The target was a TonB C-terminal domain-containing protein from a Verrucomicrobiota bacterium.

Target sequence: MAGNISKRGVAAVNAVGTPLGRYEKSVYDAIGKRWYALCDANRDRVDIGTVHVQFVVAPDGKINDIKVTSGGTSESFANLCLQSVQDAKPEAIPEDVMAILPAQGLPGEVSFTGFQNP

Starting nanobody, numbered sequentially along the chain: EVQLQASGGGLVQAGGSLRLSCAASRSLLDFFVTGWYRQAPGKQRELVASILRNDMTDYPDSVKGRFAISRDNAENTVYLQMNSLKPEDTAVYYCNTIDDDLRHFWGQGTQVTVSS

In silico complex, binder last:
Amino acid sequence: MAGNISKRGVAAVNAVGTPLGRYEKSVYDAIGKRWYALCDANRDRVDIGTVHVQFVVAPDGKINDIKVTSGGTSESFANLCLQSVQDAKPEAIPEDVMAILPAQGLPGEVSFTGFQNP
Amino acid sequence: EVQLQASGGGLVQAGGSLRLSCAASRSLLDFFVTGWYRQAPGKQRELVASILRNDMTDYPDSVKGRFAISRDNAENTVYLQMNSLKPEDTAVYYCNTIDDDLRHFWGQGTQVTVSS
């Protein structure tokens, strides 16, 4: 394994204990699945460091407004992390969660940490 | 459980400003959404501003550009800055939080009256 993905935000989310937490976990799992696959296929692009990405999950599950907010890594690694968020395909936001959200959807953040010693 | 105490209401002339405050008995970051609602006599309660844990805000068109919600996390307080007030903004204003279980918690209201 070339690195870690982690969720940023308030740790009050019990990933399986609340409707919001369950949906958030499903989003991060979808992103993580892509990231680990991309890292495995592109080991030469994995760099030591952490990339932070912000995004908004639209009501239909499409990830929009993707922004790299900080990094200390190569541009190639940052682009690989960005691609994993772009390629993720989360499920639509459940109606009960969507009812309390802004029209643009659910904001999220993810951190990708790369290791050089696979 | 959270107790919410709204204050800052009053009488103001049209075109004026007011700032409402809502003090919470615990950290507002424990809640997914915090917001302000209002209810005029004979009307349904309506959302006028919300702020998510991540600071994303939302407003209906009727107040967009005139009202601003903000949160002071150190003081467990959410604010509603109301500018360019109109007589139709006259209502009782309530603060509200929503947790990760999508449960609503309401404060007592504060009256805002805008005279022409």

All structures and rankings here came from computation, and none reflects a measured affinity.

The first mutant, L29Q+L52G, ranked far worse than the starting design and could not be placed reliably on the target. The binder's Leu29, in CDR1, had made no steady contact, whereas its Leu52, in CDR2, had rested against target Pro102 and Pro107. Stripping that side chain was the likelier cause, although the edits were not separated.

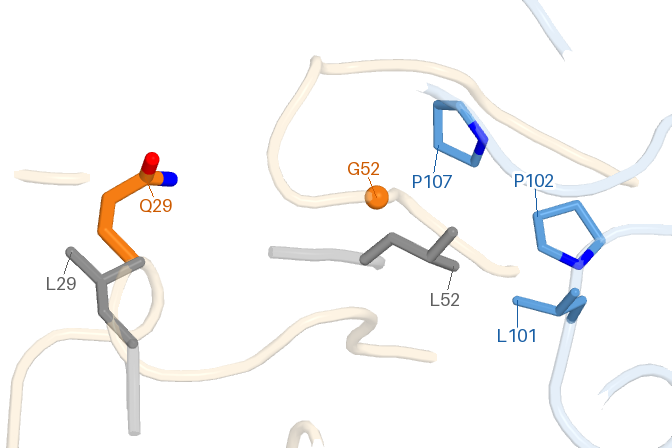
L29Q+L52G near target Leu101, Pro102 and Pro107, with old side chains gray, new ones orange and target residues blue. In every panel, a dashed line is a polar contact in that particular model; the discussion ignores those that don't recur across predictions.

L52F+R53I was predicted to weaken binding greatly, again leaving no trustworthy model of the complex. The binder's Arg53 had only grazed target Val10, so there was little contact to lose there, and suspicion fell on the bulkier residue at 52.

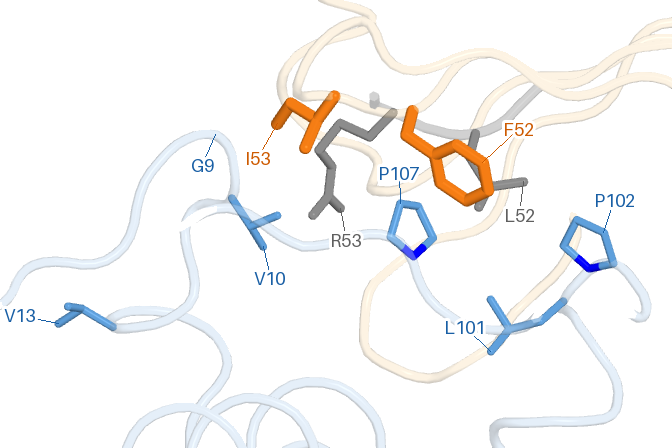
L52F+R53I with target Val10, Pro102 and Pro107.

L52F alone also ranked far worse, with no convincing binding mode. Phenylalanine kept the hydrophobic character of leucine, so the two target prolines probably selected for size and shape as well.

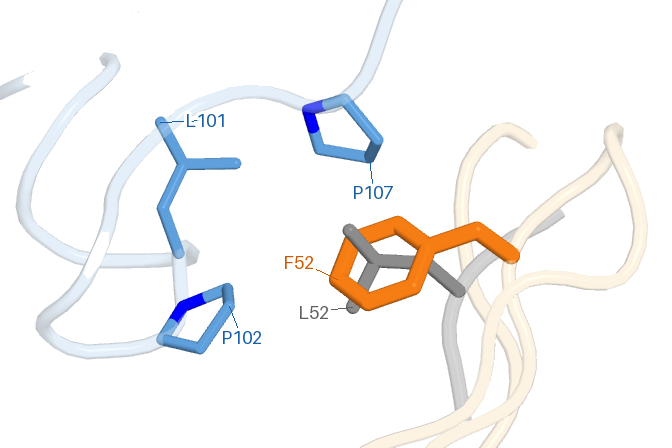
L52F beside target Leu101, Pro102 and Pro107.

L102V, in CDR3, was expected to hurt badly, and the binder no longer docked with confidence. Its Leu102 had nestled among target Pro19, Asp96, Val97 and Ile100. Valine, shorter and branched close to the backbone, presumably could not reach into this largely nonpolar patch.

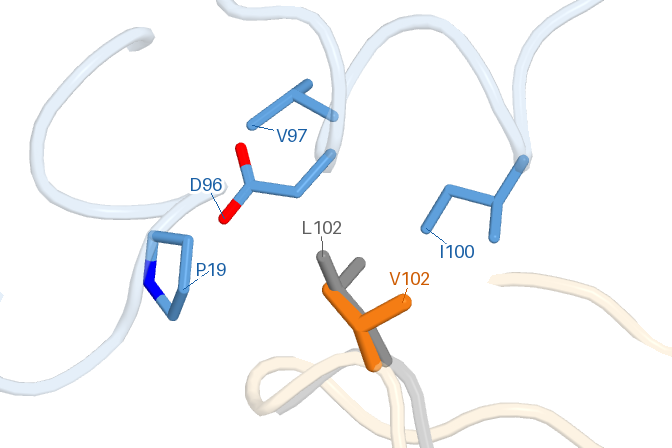
L102V among target Pro19, Asp96, Val97 and Ile100.

N54F+D101N was predicted to strengthen binding and became the parent. The binder's Asn54 had touched only target Pro107, but Phe54 spread across the strand residues Gln54, Pro107, Gly108 and Glu109, where the glycine plausibly left room for a flat ring. Binder Asn101 met target Thr18 as the aspartate had. Elsewhere, binder Arg53 gained a salt bridge to target Glu24, and binder Asp100 a main-chain hydrogen bond with target Leu20. The ring was the obvious explanation, but this pair alone could not establish it.

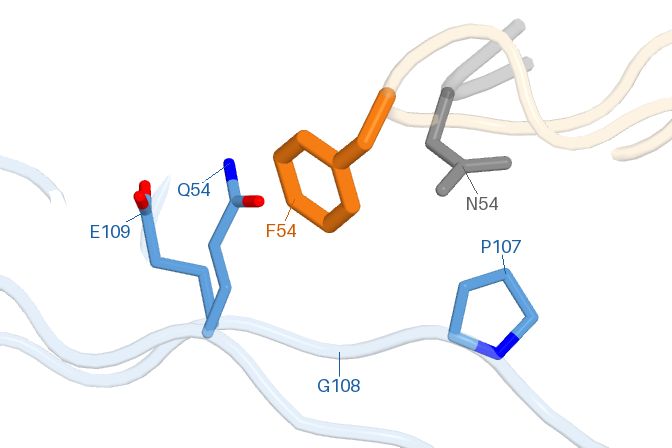
N54F against target Gln54, Pro107, Gly108 and Glu109.

M56Q+D100Y ranked far below the new parent. The binder's Met56 had covered target Pro102, Gln104 and Pro107, and the more polar glutamine kept only Pro107. Binder Tyr100 reached additional target residues, Val10 and Ala15, but exchanged the main-chain bond with Leu20 for a hydrogen bond to Thr18. Either loss might have outweighed the added surface.

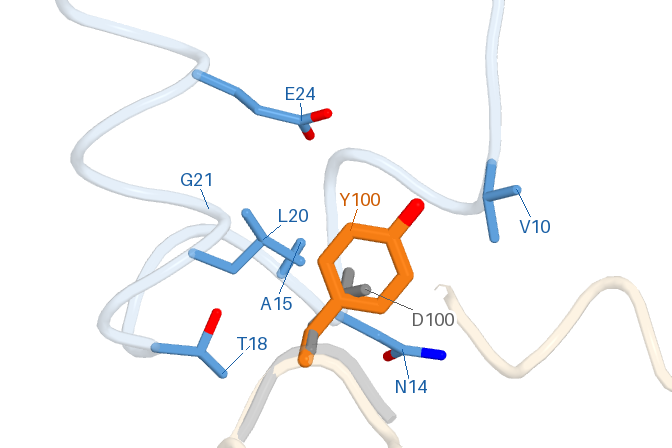
D100Y near target Val10, Ala15, Thr18 and Leu20.

L52D+R53Y was predicted to diminish binding severely and gave no dependable complex. It put a carboxylate where leucine had met two prolines, a poor setting for a charge, and removed the arginine that paired with target Glu24.

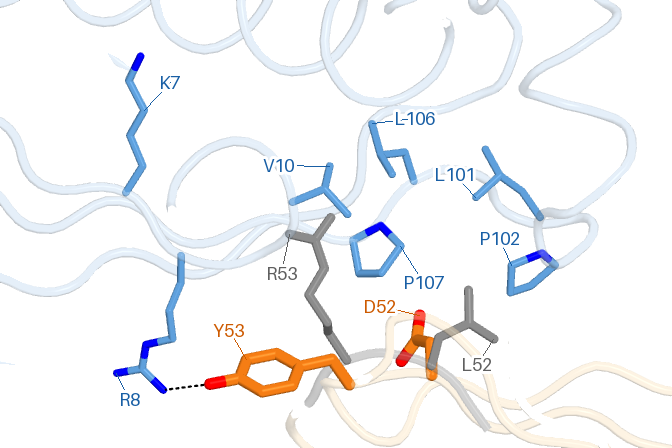
L52D+R53Y with target Arg8, Val10, Pro102 and Pro107.

R53Y+F54N ranked worse. Binder Tyr53 lay against target Arg8 and Pro107 and kept the arginine's hydrogen bond to the Pro107 backbone, but the salt bridge was gone. Asn54 in the binder retreated to Pro107 alone, giving up the rest of the strand surface. Both edits could have contributed.

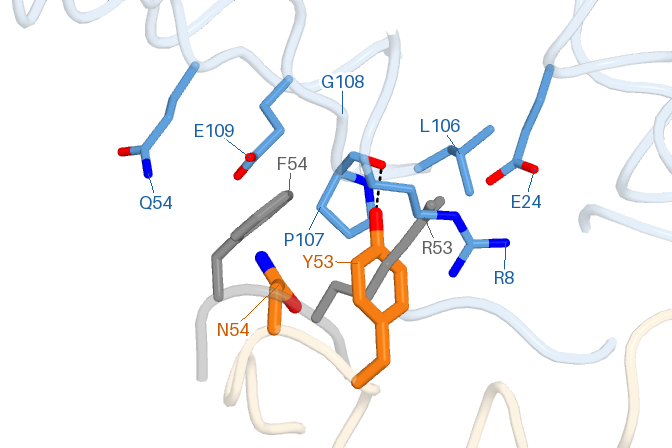
R53Y+F54N near target Arg8, Glu24, Gln54, Pro107 and Glu109.

With L102G, binding was predicted to weaken drastically, and no reliable placement emerged. Glycine offered nothing to the patch around target Pro19, Val97 and Ile100. Together with the valine result, this suggested that the leucine's full reach was needed.

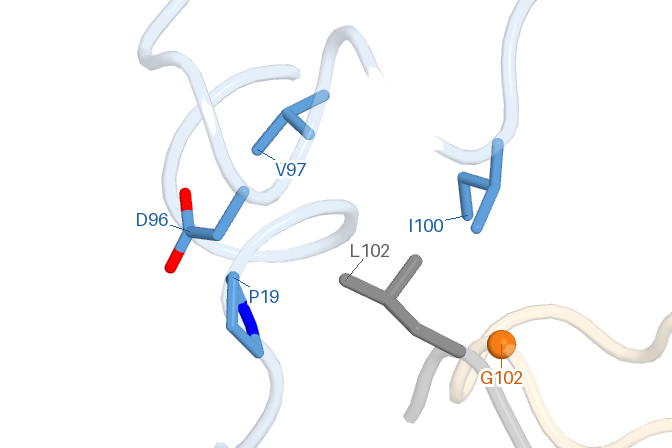
L102G facing target Pro19, Asp96, Val97 and Ile100.

R53M ranked about level with the parent, which was retained. Methionine lost both the salt bridge to target Glu24 and the hydrogen bond to the Pro107 backbone, and simply leaned on Pro107, while binder Phe54 picked up target Arg8. The salt bridge was apparently dispensable, perhaps because new packing compensated.

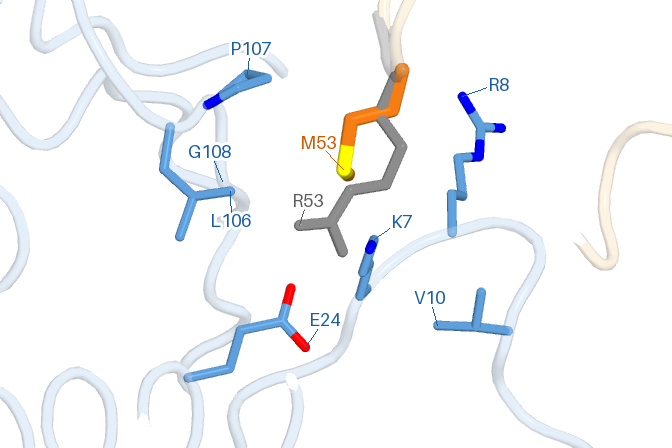
R53M near target Arg8, Glu24 and Pro107.

R53M+D100H was expected to hurt. Binder Met53 again touched only target Pro107, and since that edit had been neutral alone, the histidine was the probable culprit. Like tyrosine at binder position 100, it stayed against target Thr18 and Leu20 and hydrogen-bonded to Thr18, but lost the main-chain bond with Leu20. A ring here seemed to disturb the approach of the two backbones.

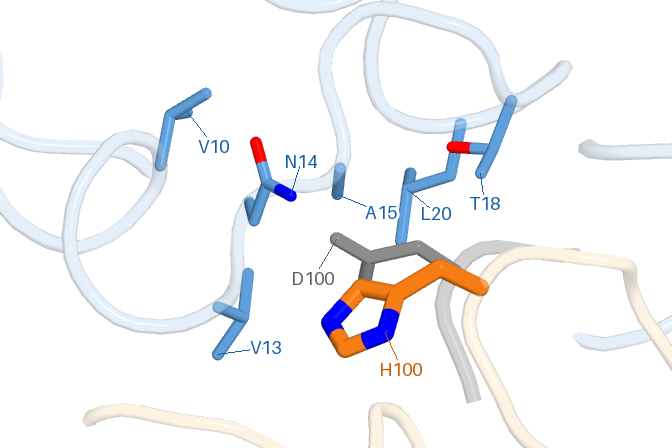
D100H near target Val10, Ala15, Thr18 and Leu20.

R53Q+D100A was predicted to boost binding and was carried forward as the parent. Binder Gln53 replaced the salt bridge with a hydrogen bond to target Glu24 and bonded to the backbones of Val10 and Pro107, while binder Phe54 gained target Gly9. Binder Ala100 kept the contacts with target Thr18 and Leu20, including the main-chain bond, so these had not required a carboxylate. The glutamine's amide and the removal of a charge beside Leu20 were both plausible benefits, but neither edit was tried alone.

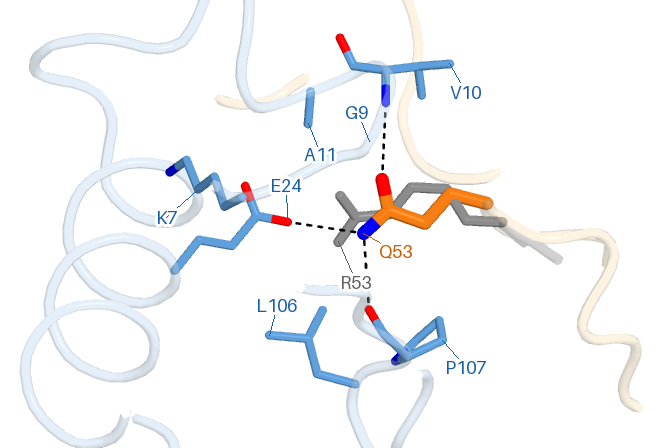
R53Q with target Gly9, Val10, Glu24 and Pro107.

I98L ranked worse, conservative though it was. Leucine at this CDR3 position still touched target Ile100, but its neighbors changed partners. Binder Ala100 left target Thr18 and Leu20 for Ala12, losing the main-chain bond, and binder Leu102 gained target Leu20. Isoleucine's branching may have held the loop in register.

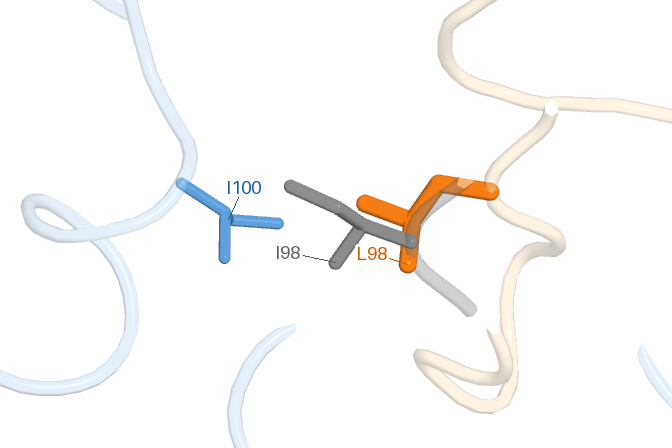
I98L beside target Ile100.

F32V+F54N was predicted to diminish binding. In CDR1, Phe32 had contacted target Leu20, Ile100, Leu101 and Leu106, whereas valine reached only Val10 and Leu20. Binder Asn54 again held just target Pro107, and binder Gln53 lost its hydrogen bonds to target Val10, Glu24 and Pro107. With both rings removed at once, this mutant could not show which mattered.

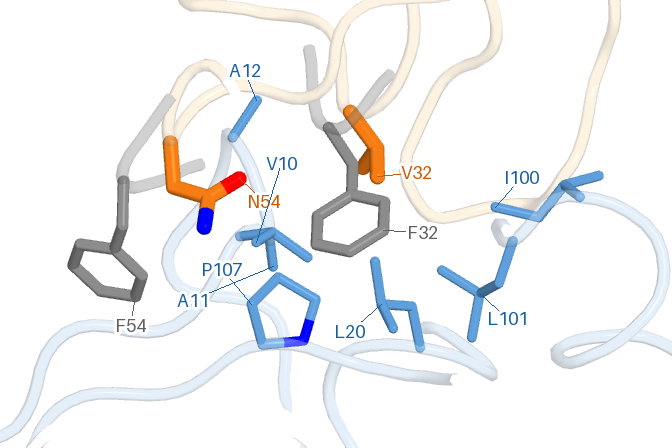
F32V+F54N near target Val10, Leu20, Ile100, Leu101 and Pro107.

Q53F+D58I ranked far worse and yielded no credible docking. Phenylalanine could not make the glutamine's side-chain hydrogen bonds, and isoleucine replaced the binder aspartate next to target Pro102. Methionine had been tolerated at 53 in an earlier parent, so lost polarity was an incomplete explanation; the ring's bulk or the edit at 58 might have been responsible.

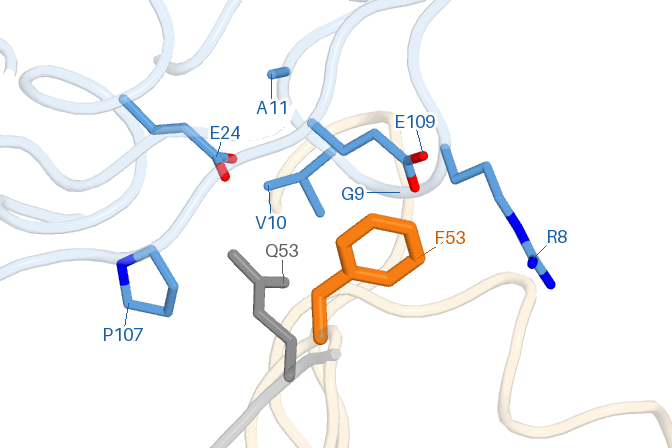
Q53F near target Val10, Glu24 and Pro107.

F32V on its own was expected to help, and it became the parent. The contacts did not explain why: binder Val32 kept only target Leu20, binder Gln53 lost its bond to target Glu24, and binder Phe54 lost target Gly9. Relief of crowding was one possibility. The result did implicate F54N in the earlier F32V+F54N mutant, supporting the value of the ring at 54.

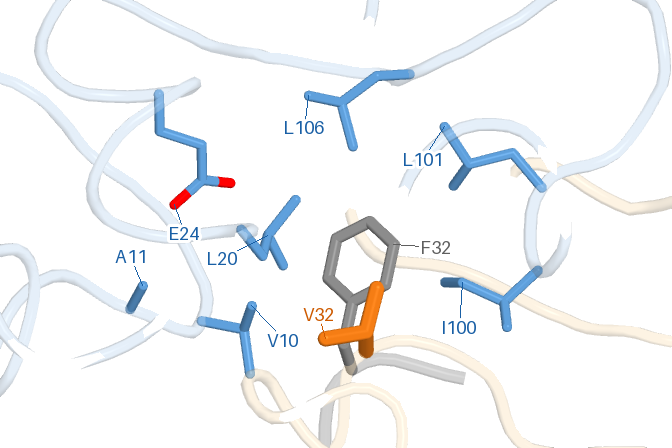
F32V near target Leu20, Ile100, Leu101 and Leu106.

The best design overall thus carried F32V+R53Q+N54F+D100A+D101N. It ranked far better than the start, and its interface was predicted with confidence.

Final sequence: EVQLQASGGGLVQAGGSLRLSCAASRSLLDFVVTGWYRQAPGKQRELVASILQFDMTDYPDSVKGRFAISRDNAENTVYLQMNSLKPEDTAVYYCNTIDANLRHFWGQGTQVTVSS

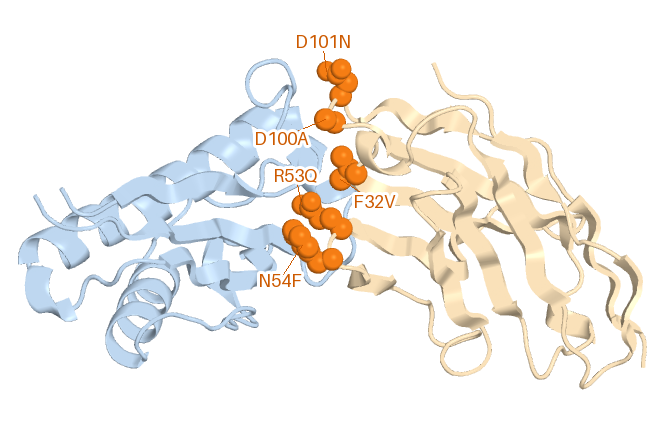
The final complex, with the target pale blue, the binder pale orange and side chains that differ from the start as orange spheres.

Taken together, the predictions favored a binder with well-fitted hydrophobic side chains on two parts of the target. In CDR2, that meant Leu52 against target Pro102 and Pro107, and Phe54 lying across target Gln54 and Pro107 to Glu109. Binder Met56 and Asp58 also bordered Pro102, though neither was varied alone. In CDR3, it meant Leu102 reaching among target Pro19, Asp96, Val97 and Ile100, with binder Ile98 meeting that same isoleucine.

Near target Thr18 and Leu20, the predictions favored modest side chains: valine at binder position 32 and a residue at 100, such as alanine, that preserved the main-chain hydrogen bond. Binder Asn101 was compatible with Thr18, without a demonstrated benefit of its own. Binder position 53 did not need a positive charge, and the best design used glutamine there to touch target Gly9 and bond to the Val10 backbone.

The changes to avoid, by these predictions, were replacing Leu52, shortening Leu102, removing the ring at 54, swapping Ile98 for leucine and probably placing a ring at 100. Rings at 53 also fared poorly, though always alongside another edit. Fit appeared to matter more than the extent of contact, since a design could touch less of the target and still rank better.